User: The target is the universal stress protein UspA-like protein from Thiotrichales: MLPNVRKILYATDMGENADIVFRYAISLTHRYNAHLTLVHVTEQLGTFGEALFEAHFPEEKAKQMHTEAVEKVQKKMQSELEAFCINELKNSEVTQHLVESITVIEGHSPAQAIVDYAKTQEIDMIVMGTREHTALGELFIGSVARRVTQLSAIPVLIVPIQSNTSNEES

The starting minibinder is: MIKLEDVDYRNMSKKEFKRVVAKFLSEITGIDEELLYEALLGMPLNDRKSVMYELGVIKDFYEEELNQ

Modelled complex:
């Protein structure tokens, strides 16, 4: 029996040329008559950040400040991802309905966070971009994308991207 | 004081980025810059955009609480 692809996850760093990867994810979602989940994984300073407050403030105050900071960062990153999605859809209402969910998740290991979230959301396929080619023109697969392919029990599509700005070698 | 909006964090090496973070946090907290830098060396800081925003949030909380 052929697999049915109904839910696709696009994990983005919102970086340069992420629009190319997004368009591949949207195209696949449309062709499969599926739904797209857009994800960004953020890694906050964590216990290091908490310790910064504890250096000058009583423990209960420091924990409150840290909790509020974490929530504020999470809300800002969510707003950034939502804006990214709107800008990349170029006001196309047809493609906008394909995006079912826009979510920022926090994790110390971005690859593990992506795979775990895909499992809980019953995702059928993960789409990710990769880093630019090296100075030698070779495709470089970033550590997060490579780790996702190692951890994932579902197909992972790696979309190669090229920099629009070329920095010549020294 | 470092102005976060002027930091070109995408084009820095990992060590340069951690140095900028350590210097910024030292300026707002008064904690020794080298102590902060050494602590940051062990951290991957994979999401530099999020780190930059978090630095601004930490600065705002520190200024608000210390000025009261």
């Amino acid at each position: 029996m052929l697999p049915n692809v109904r839910k696709i996850l696009y994990a983005t760093d919102m970086g340069e040329n992420a629009d190319i990867v997004f368009r591949y994810a949207i195209s696949l979602t449309h062709r499969y008559n599926a739904h797209l989940t857009l994800v960004h994984v953020t890694e906050q300073l964590g216990t290091f950040g908490e310790a910064l407050f504890e250096a000058h403030f009583p423990e209960e105050k420091a924990k409150q400040m840290h909790t509020e900071a974490v929530e504020k960062v999470q809300k800002k990153m969510q707003s950034e991802l939502e804006a990214f999605c709107i800008n990349e859809l170029k006001n196309s209402e047809v493609t906008q309905h394909l995006v079912e969910s826009i979510t920022v998740i926090e994790g110390h290991s971005p690859a593990q966070a992506i795979v775990d979230y895909a499992k809980t959301q019953e995702i059928d396929m993960i789409v990710m971009g990769t880093r630019e080619h090296t100075a030698l023109g070779e495709l470089f697969i970033g550590s997060v994308a490579r780790r996702v392919t190692q951890l994932s029990a579902i197909p992972v599509l790696i979309v190669p991207i090229q920099s629009n700005t070329s920095n010549e070698e020294s | 004081m470092i102005k976060l909006e002027d930091v070109d964090y995408r084009n820095m090496s990992k060590k340069e980025f951690k140095r900028v973070v350590a210097k910024f946090l030292s300026e707002i907290t008064g904690i020794d810059e080298e102590l902060l830098y050494e602590a940051l060396l062990g951290m991957p800081l994979n999401d530099r955009k999020s780190v930059m925003y978090e630095l601004g949030v930490i600065k705002d909380f520190y200024e608000e609480e210390l000025n009261q």

Where do they meet?

Model: The binder's third helix lies along a mostly helical target surface that includes Phe53, Met65, Ala69 and Val73. Its first two helices cover target Phe48, and a loop reaches the target strand at His40 and Thr42. All structures and binding outcomes here are computer predictions, not measurements.

User: What does Asp47→Ser/Ile58→Asp do to the binder?

Model: It is predicted to be strongly deleterious, and has no reliable pose. In the template, the best design so far, loop residue Asp47 hydrogen-bonds to target His40 and Thr42, while Ile58 in helix 3 touches target Phe53. Shortening one and charging the other could each hurt.

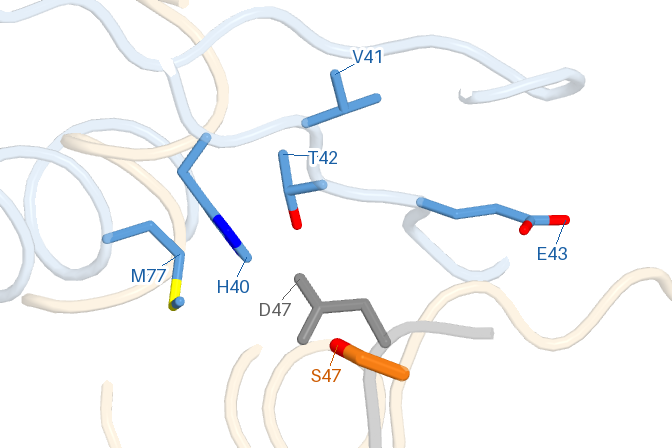
Asp47→Ser overlaid on the template's pose near target His40 and Thr42, with old side chains gray, new ones orange and target residues blue. Dashes in these pictures mark polar contacts in a single prediction; some don't hold up in repeat predictions, and the text doesn't count them.

User: And Arg10→Leu/Asn46→His/Asp47→Lys/Leu66→Phe?

Model: The calculation heavily disfavors it. In the loops, Leu10 leaves target Gly15, His46 loses Asn46's hydrogen bond to target Glu43, and Lys47 trades its hydrogen bonds for contact with target Asp13. Phe66, ending helix 3, adds target His56, which apparently cannot offset the polar losses.

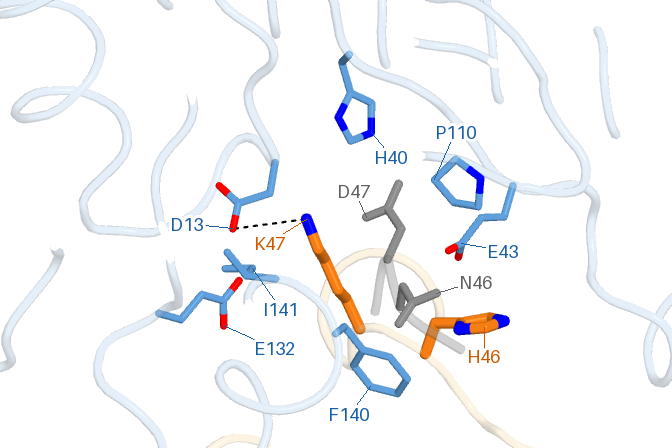
Asp47→Lys and Asn46→His near target Asp13, His40 and Glu43.

User: What about Leu40→Pro/Tyr53→Trp?

Model: This mutant is far less likely to bind, by the model, and cannot be placed with confidence. Proline may disrupt helix 2 where Leu40 meets target Phe48. In helix 3, tryptophan may crowd Tyr53's spot against target Val73 and Lys76.

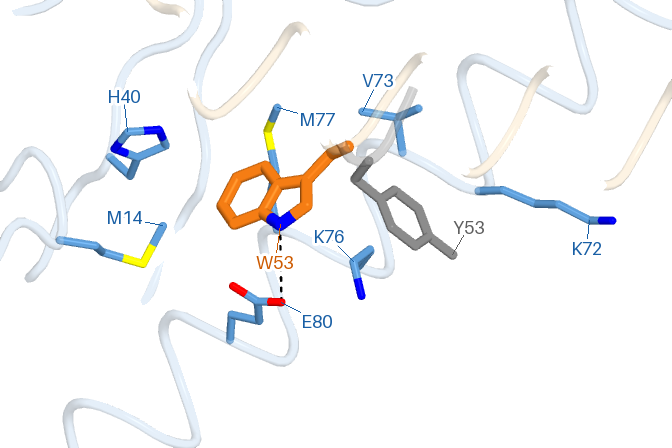
Tyr53→Trp near target Val73 and Lys76.

User: How does Ile31→Tyr/Phe61→Met fare?

Model: It is predicted to be neutral, so the template stays. Loop residue 31 still touches target Ala55. In helix 3, flexible methionine covers the same target patch as the ring: Phe53, Met65, Glu68 and Ala69.

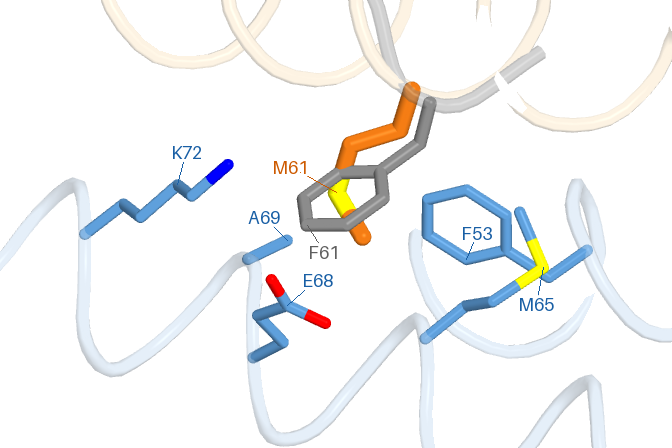
Phe61→Met beside target Phe53, Met65, Glu68 and Ala69.

User: Ser50→Gly/Val57→Ser/Tyr62→Arg/Glu65→Val, all in helix 3?

Model: It is far inferior by the score, with no dependable pose. The replacements remove Ser50's hydroxyl from target Thr42, Val57's nonpolar surface from target Ala69, Tyr62's ring from target Leu52 and Phe53, and Glu65's charge from target Lys61. Their separate costs are unknown.

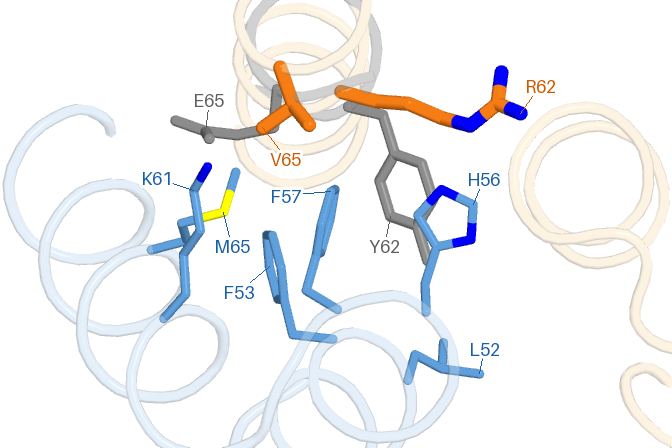
Tyr62→Arg and Glu65→Val near target Leu52, Phe53 and Lys61.

User: What happens with Phe61→Ile/Glu64→Arg?

Model: The pair is predicted to be beneficial and becomes the template. Ile61 keeps the ring's partners. One helical turn along, Glu64 has no lasting contact, whereas Arg64 forms a salt bridge with target Glu68. That pairing may help despite the like charge of target Lys72 nearby.

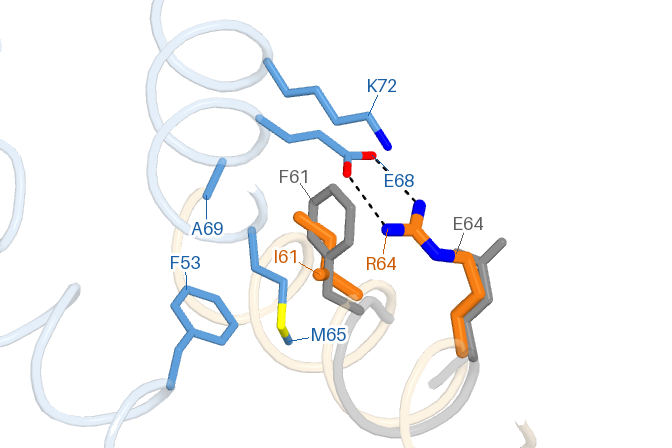
Phe61→Ile and Glu64→Arg near target Phe53, Glu68 and Lys72.

User: And Ala39→Lys/Lys49→Leu/Tyr53→His/Val57→Ala?

Model: The calculation favors it, and all four carry forward. Leu49, early in helix 3, exchanges a salt bridge with target Glu80 for nonpolar contact with target Met14 and Met77. His53 now hydrogen-bonds to Glu80, plausibly compensating. Lys39 in helix 2 still touches target Phe48, and Ala57 keeps target Ala69 and Lys72.

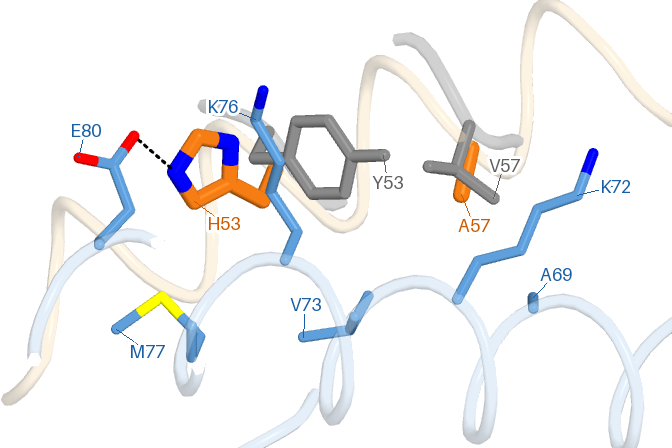
Tyr53→His and Val57→Ala near target Ala69, Lys72 and Glu80.

User: What about Glu54→Arg/Ile61→Glu?

Model: Binding is much less likely, by the model. Arg54, midway along helix 3, swaps a hydrogen bond to target Leu45's backbone for bonds to target Gln44 and His66. Glu61 pairs with target Lys72 but brings negative charge beside target Glu68, and Arg64's bridge disappears. Charge probably suits this largely nonpolar patch poorly.

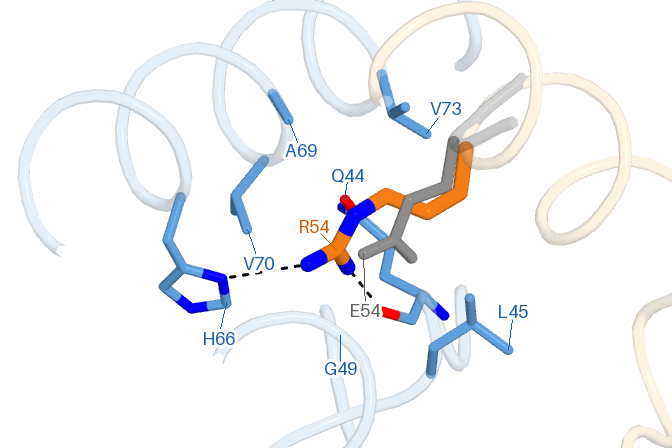
Glu54→Arg near target Gln44, Leu45 and His66.

User: Lys39→Ile/Leu49→Phe/Glu54→Leu/Arg64→His?

Model: This one is inferior by the score. Ile39 and Phe49 keep their predecessors' partners. Leu54 touches target Leu45, Ala69 and Val73 but cannot make glutamate's hydrogen bond, and His64 loses the bridge to target Glu68. Either loss might contribute.

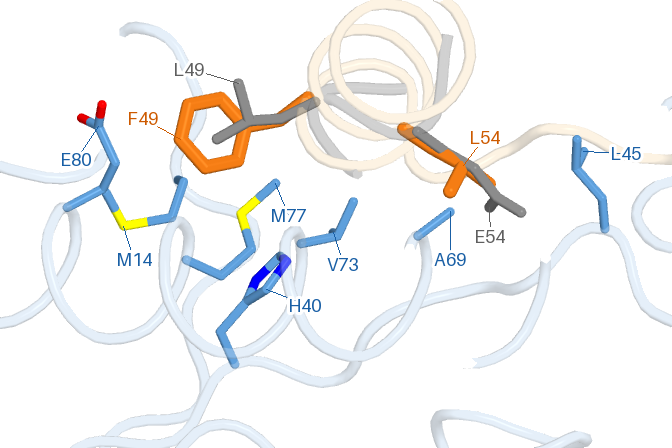
Glu54→Leu and Leu49→Phe near target Met14, Leu45, Val73 and Met77.

User: How about Leu25→Arg/Ile61→Val?

Model: The effect is predicted to be severely deleterious. Val61 retains its contacts and adds target Lys72, while Arg25 in helix 1 puts a charge against target Phe48 and Leu52. That may unsettle the interface, since binder Glu54 and Tyr62 both lose hydrogen bonds to the target backbone.

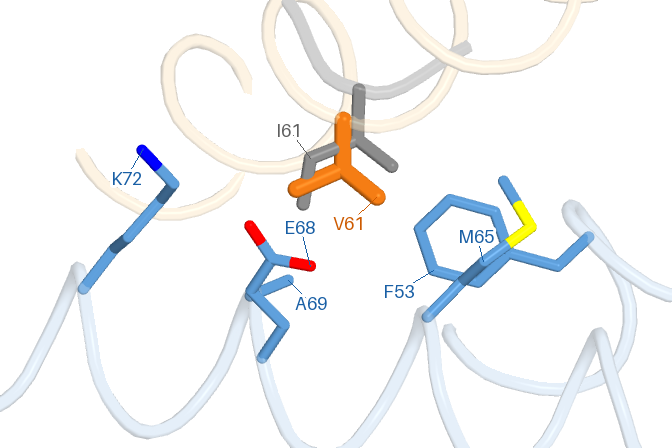
Ile61→Val near target Phe53, Ala69 and Lys72.

User: And Glu54→Phe/Gly56→Glu?

Model: It is superior by the score and becomes the template. Phe54 gives up a hydrogen bond but rests against target Leu45, Val70 and Val73, a nonpolar cluster suited to a ring. Position 56 makes no persistent contact either way, though replacing glycine could steady helix 3.

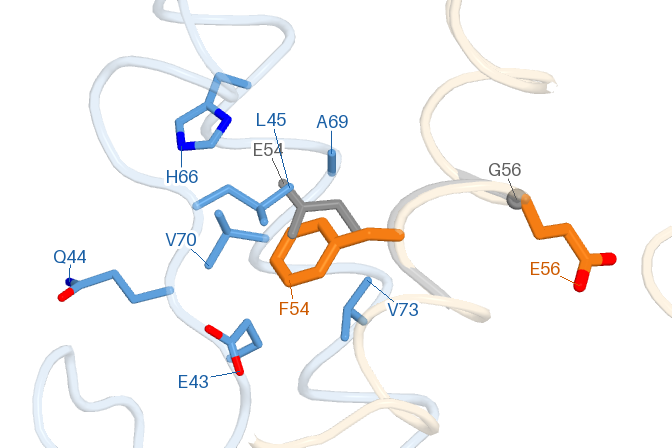
Glu54→Phe and Gly56→Glu, with target Leu45, Val70 and Val73.

User: What does Arg10→Tyr/Asn46→Ser do in the loops?

Model: The calculation disfavors it. Tyr10 touches target Gly15 and Glu16 but loses arginine's hydrogen bond to target Met14's backbone. Ser46 keeps a backbone bond to target Glu43 but leaves target Pro110. Neighboring binder residues also lose Glu43, suggesting a looser loop.

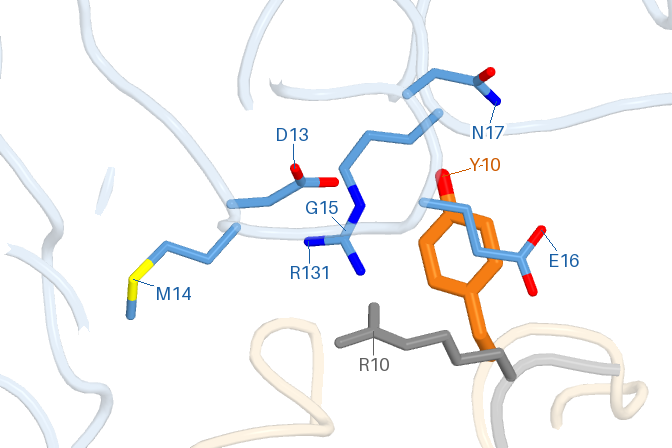
Arg10→Tyr near target Met14, Gly15 and Glu16.

User: Ile31→Lys/Pro44→Ile/Leu45→Glu/Glu65→Asp?

Model: This mutant is far less likely to bind, by the model. Lys31 and Asp65 keep the old contacts, including the latter's bridge to target Lys61, and Ile44 only grazes the target. Binder Glu45 loses leucine's backbone bond to target Glu43, perhaps through repulsion, while losing proline may relax that loop.

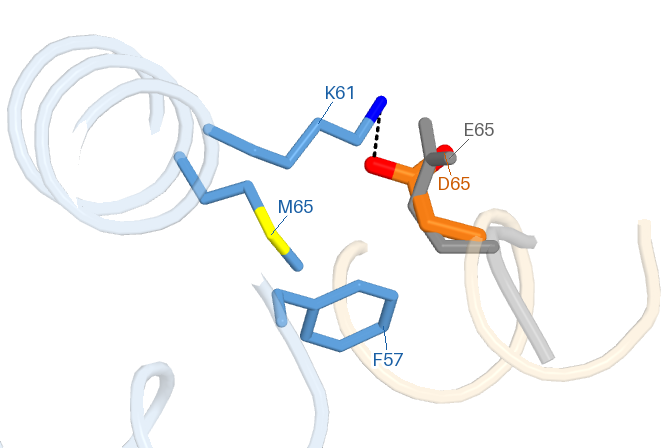
Glu65→Asp beside target Phe57, Lys61 and Met65.

User: What about Asp47→Gln/Phe54→Val?

Model: It is predicted to be deleterious. Gln47 keeps a backbone bond to target Glu43 but loses the hydrogen bond to target His40. The smaller Val54 touches target Gln44 but no longer reaches target Val70, probably filling the cluster less well.

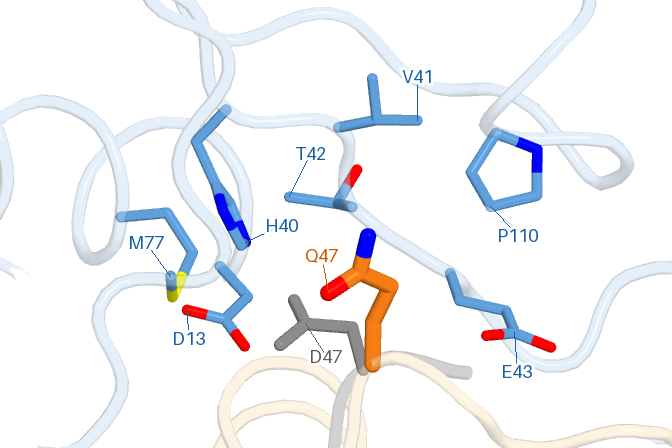
Asp47→Gln near target His40 and Glu43.

User: And Tyr62→Asp/Glu65→Met?

Model: It is strongly disfavored by the calculation, and the pose moves. Asp62 takes over the bridge to target Lys61, which Met65 cannot make, but abandons tyrosine's contacts with target Leu52, Phe53, His56 and Phe57. Binder Leu25 also leaves target Phe48, suggesting that the ring helps anchor the arrangement.

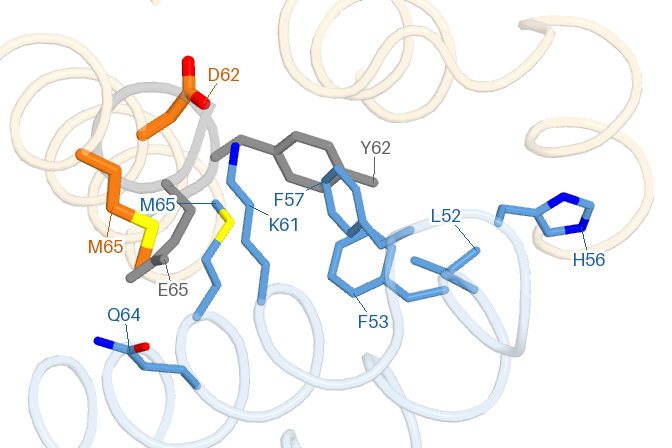
Tyr62→Asp and Glu65→Met near target Phe53, Phe57 and Lys61.

User: How does Asp47→Glu/Glu65→Pro fare?

Model: It is markedly inferior by the score, and the binder shifts. Glu47 preserves the bond to target His40, but Pro65 loses target Phe57, Lys61 and Met65. Proline probably also distorts the end of helix 3.

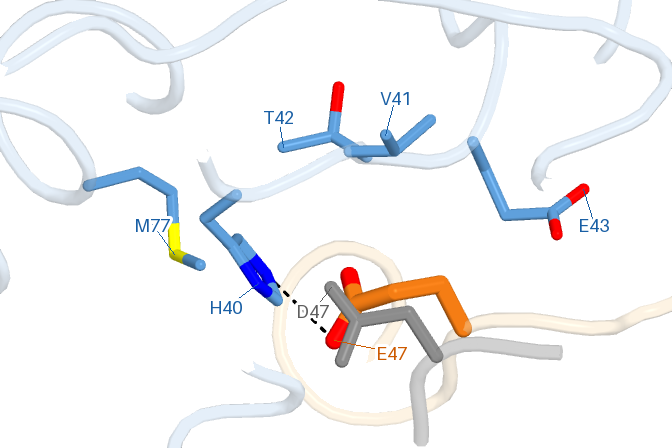
Asp47→Glu near target His40, Thr42 and Glu43.

User: Ala57→Arg/Arg64→His?

Model: Binding becomes less likely, by the model. Arg57 keeps alanine's contacts but places positive charge beside target Lys72, while His64 again forfeits the bridge to target Glu68. Both plausibly worsen the charge match.

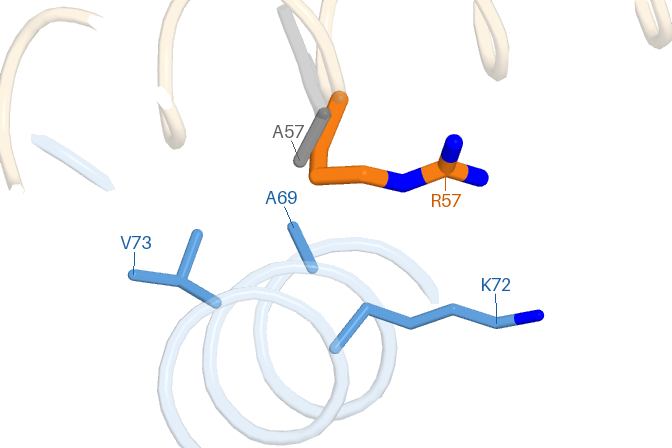
Ala57→Arg near target Ala69, Lys72 and Val73.

User: Which design is best overall?

Model: The template carrying Ala39→Lys/Lys49→Leu/Tyr53→His/Glu54→Phe/Gly56→Glu/Val57→Ala/Phe61→Ile/Glu64→Arg is far superior to the start by the score, and its modelled interface is confident. Its sequence is: MIKLEDVDYRNMSKKEFKRVVAKFLSEITGIDEELLYEKLLGMPLNDRLSVMHFLEAIKDIYERELNQ

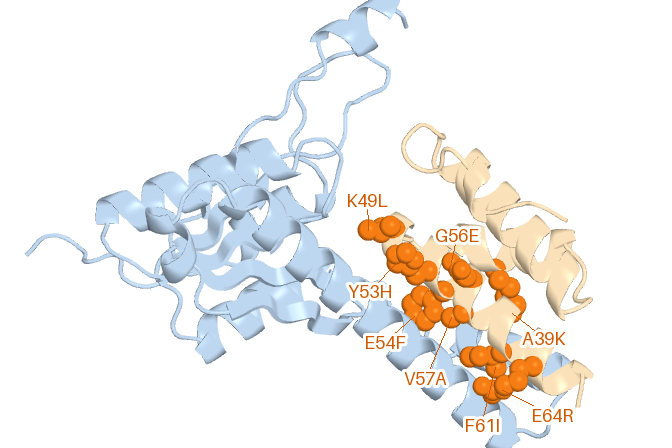
The final complex, with the target pale blue, the binder pale orange and side chains that differ from the start as orange spheres.

User: What does this target want from a binder?

Model: Replacements come in groups, so individual roles are inferred. The predictions favor a largely nonpolar face on helix 3: Leu49 against the target's methionines, an aromatic ring at 54 against its leucine and valines, a small residue at 57, a hydrophobic one at 61, and Tyr62 against target Leu52 through Phe57. Binder Leu25, Leu36, Leu40 and Met43 cover target Phe48.

Around this core they favor matched polar partners: binder Asp47 with target His40, His53 with target Glu80, Arg64 with target Glu68, and Glu65 with target Lys61, plus backbone bonds from binder residues 45 to 47 to target Glu43. They disfavor mutants that put proline in the helices, charge at binder positions 25, 58 or 61, or like charges together, and those that remove Tyr62's ring.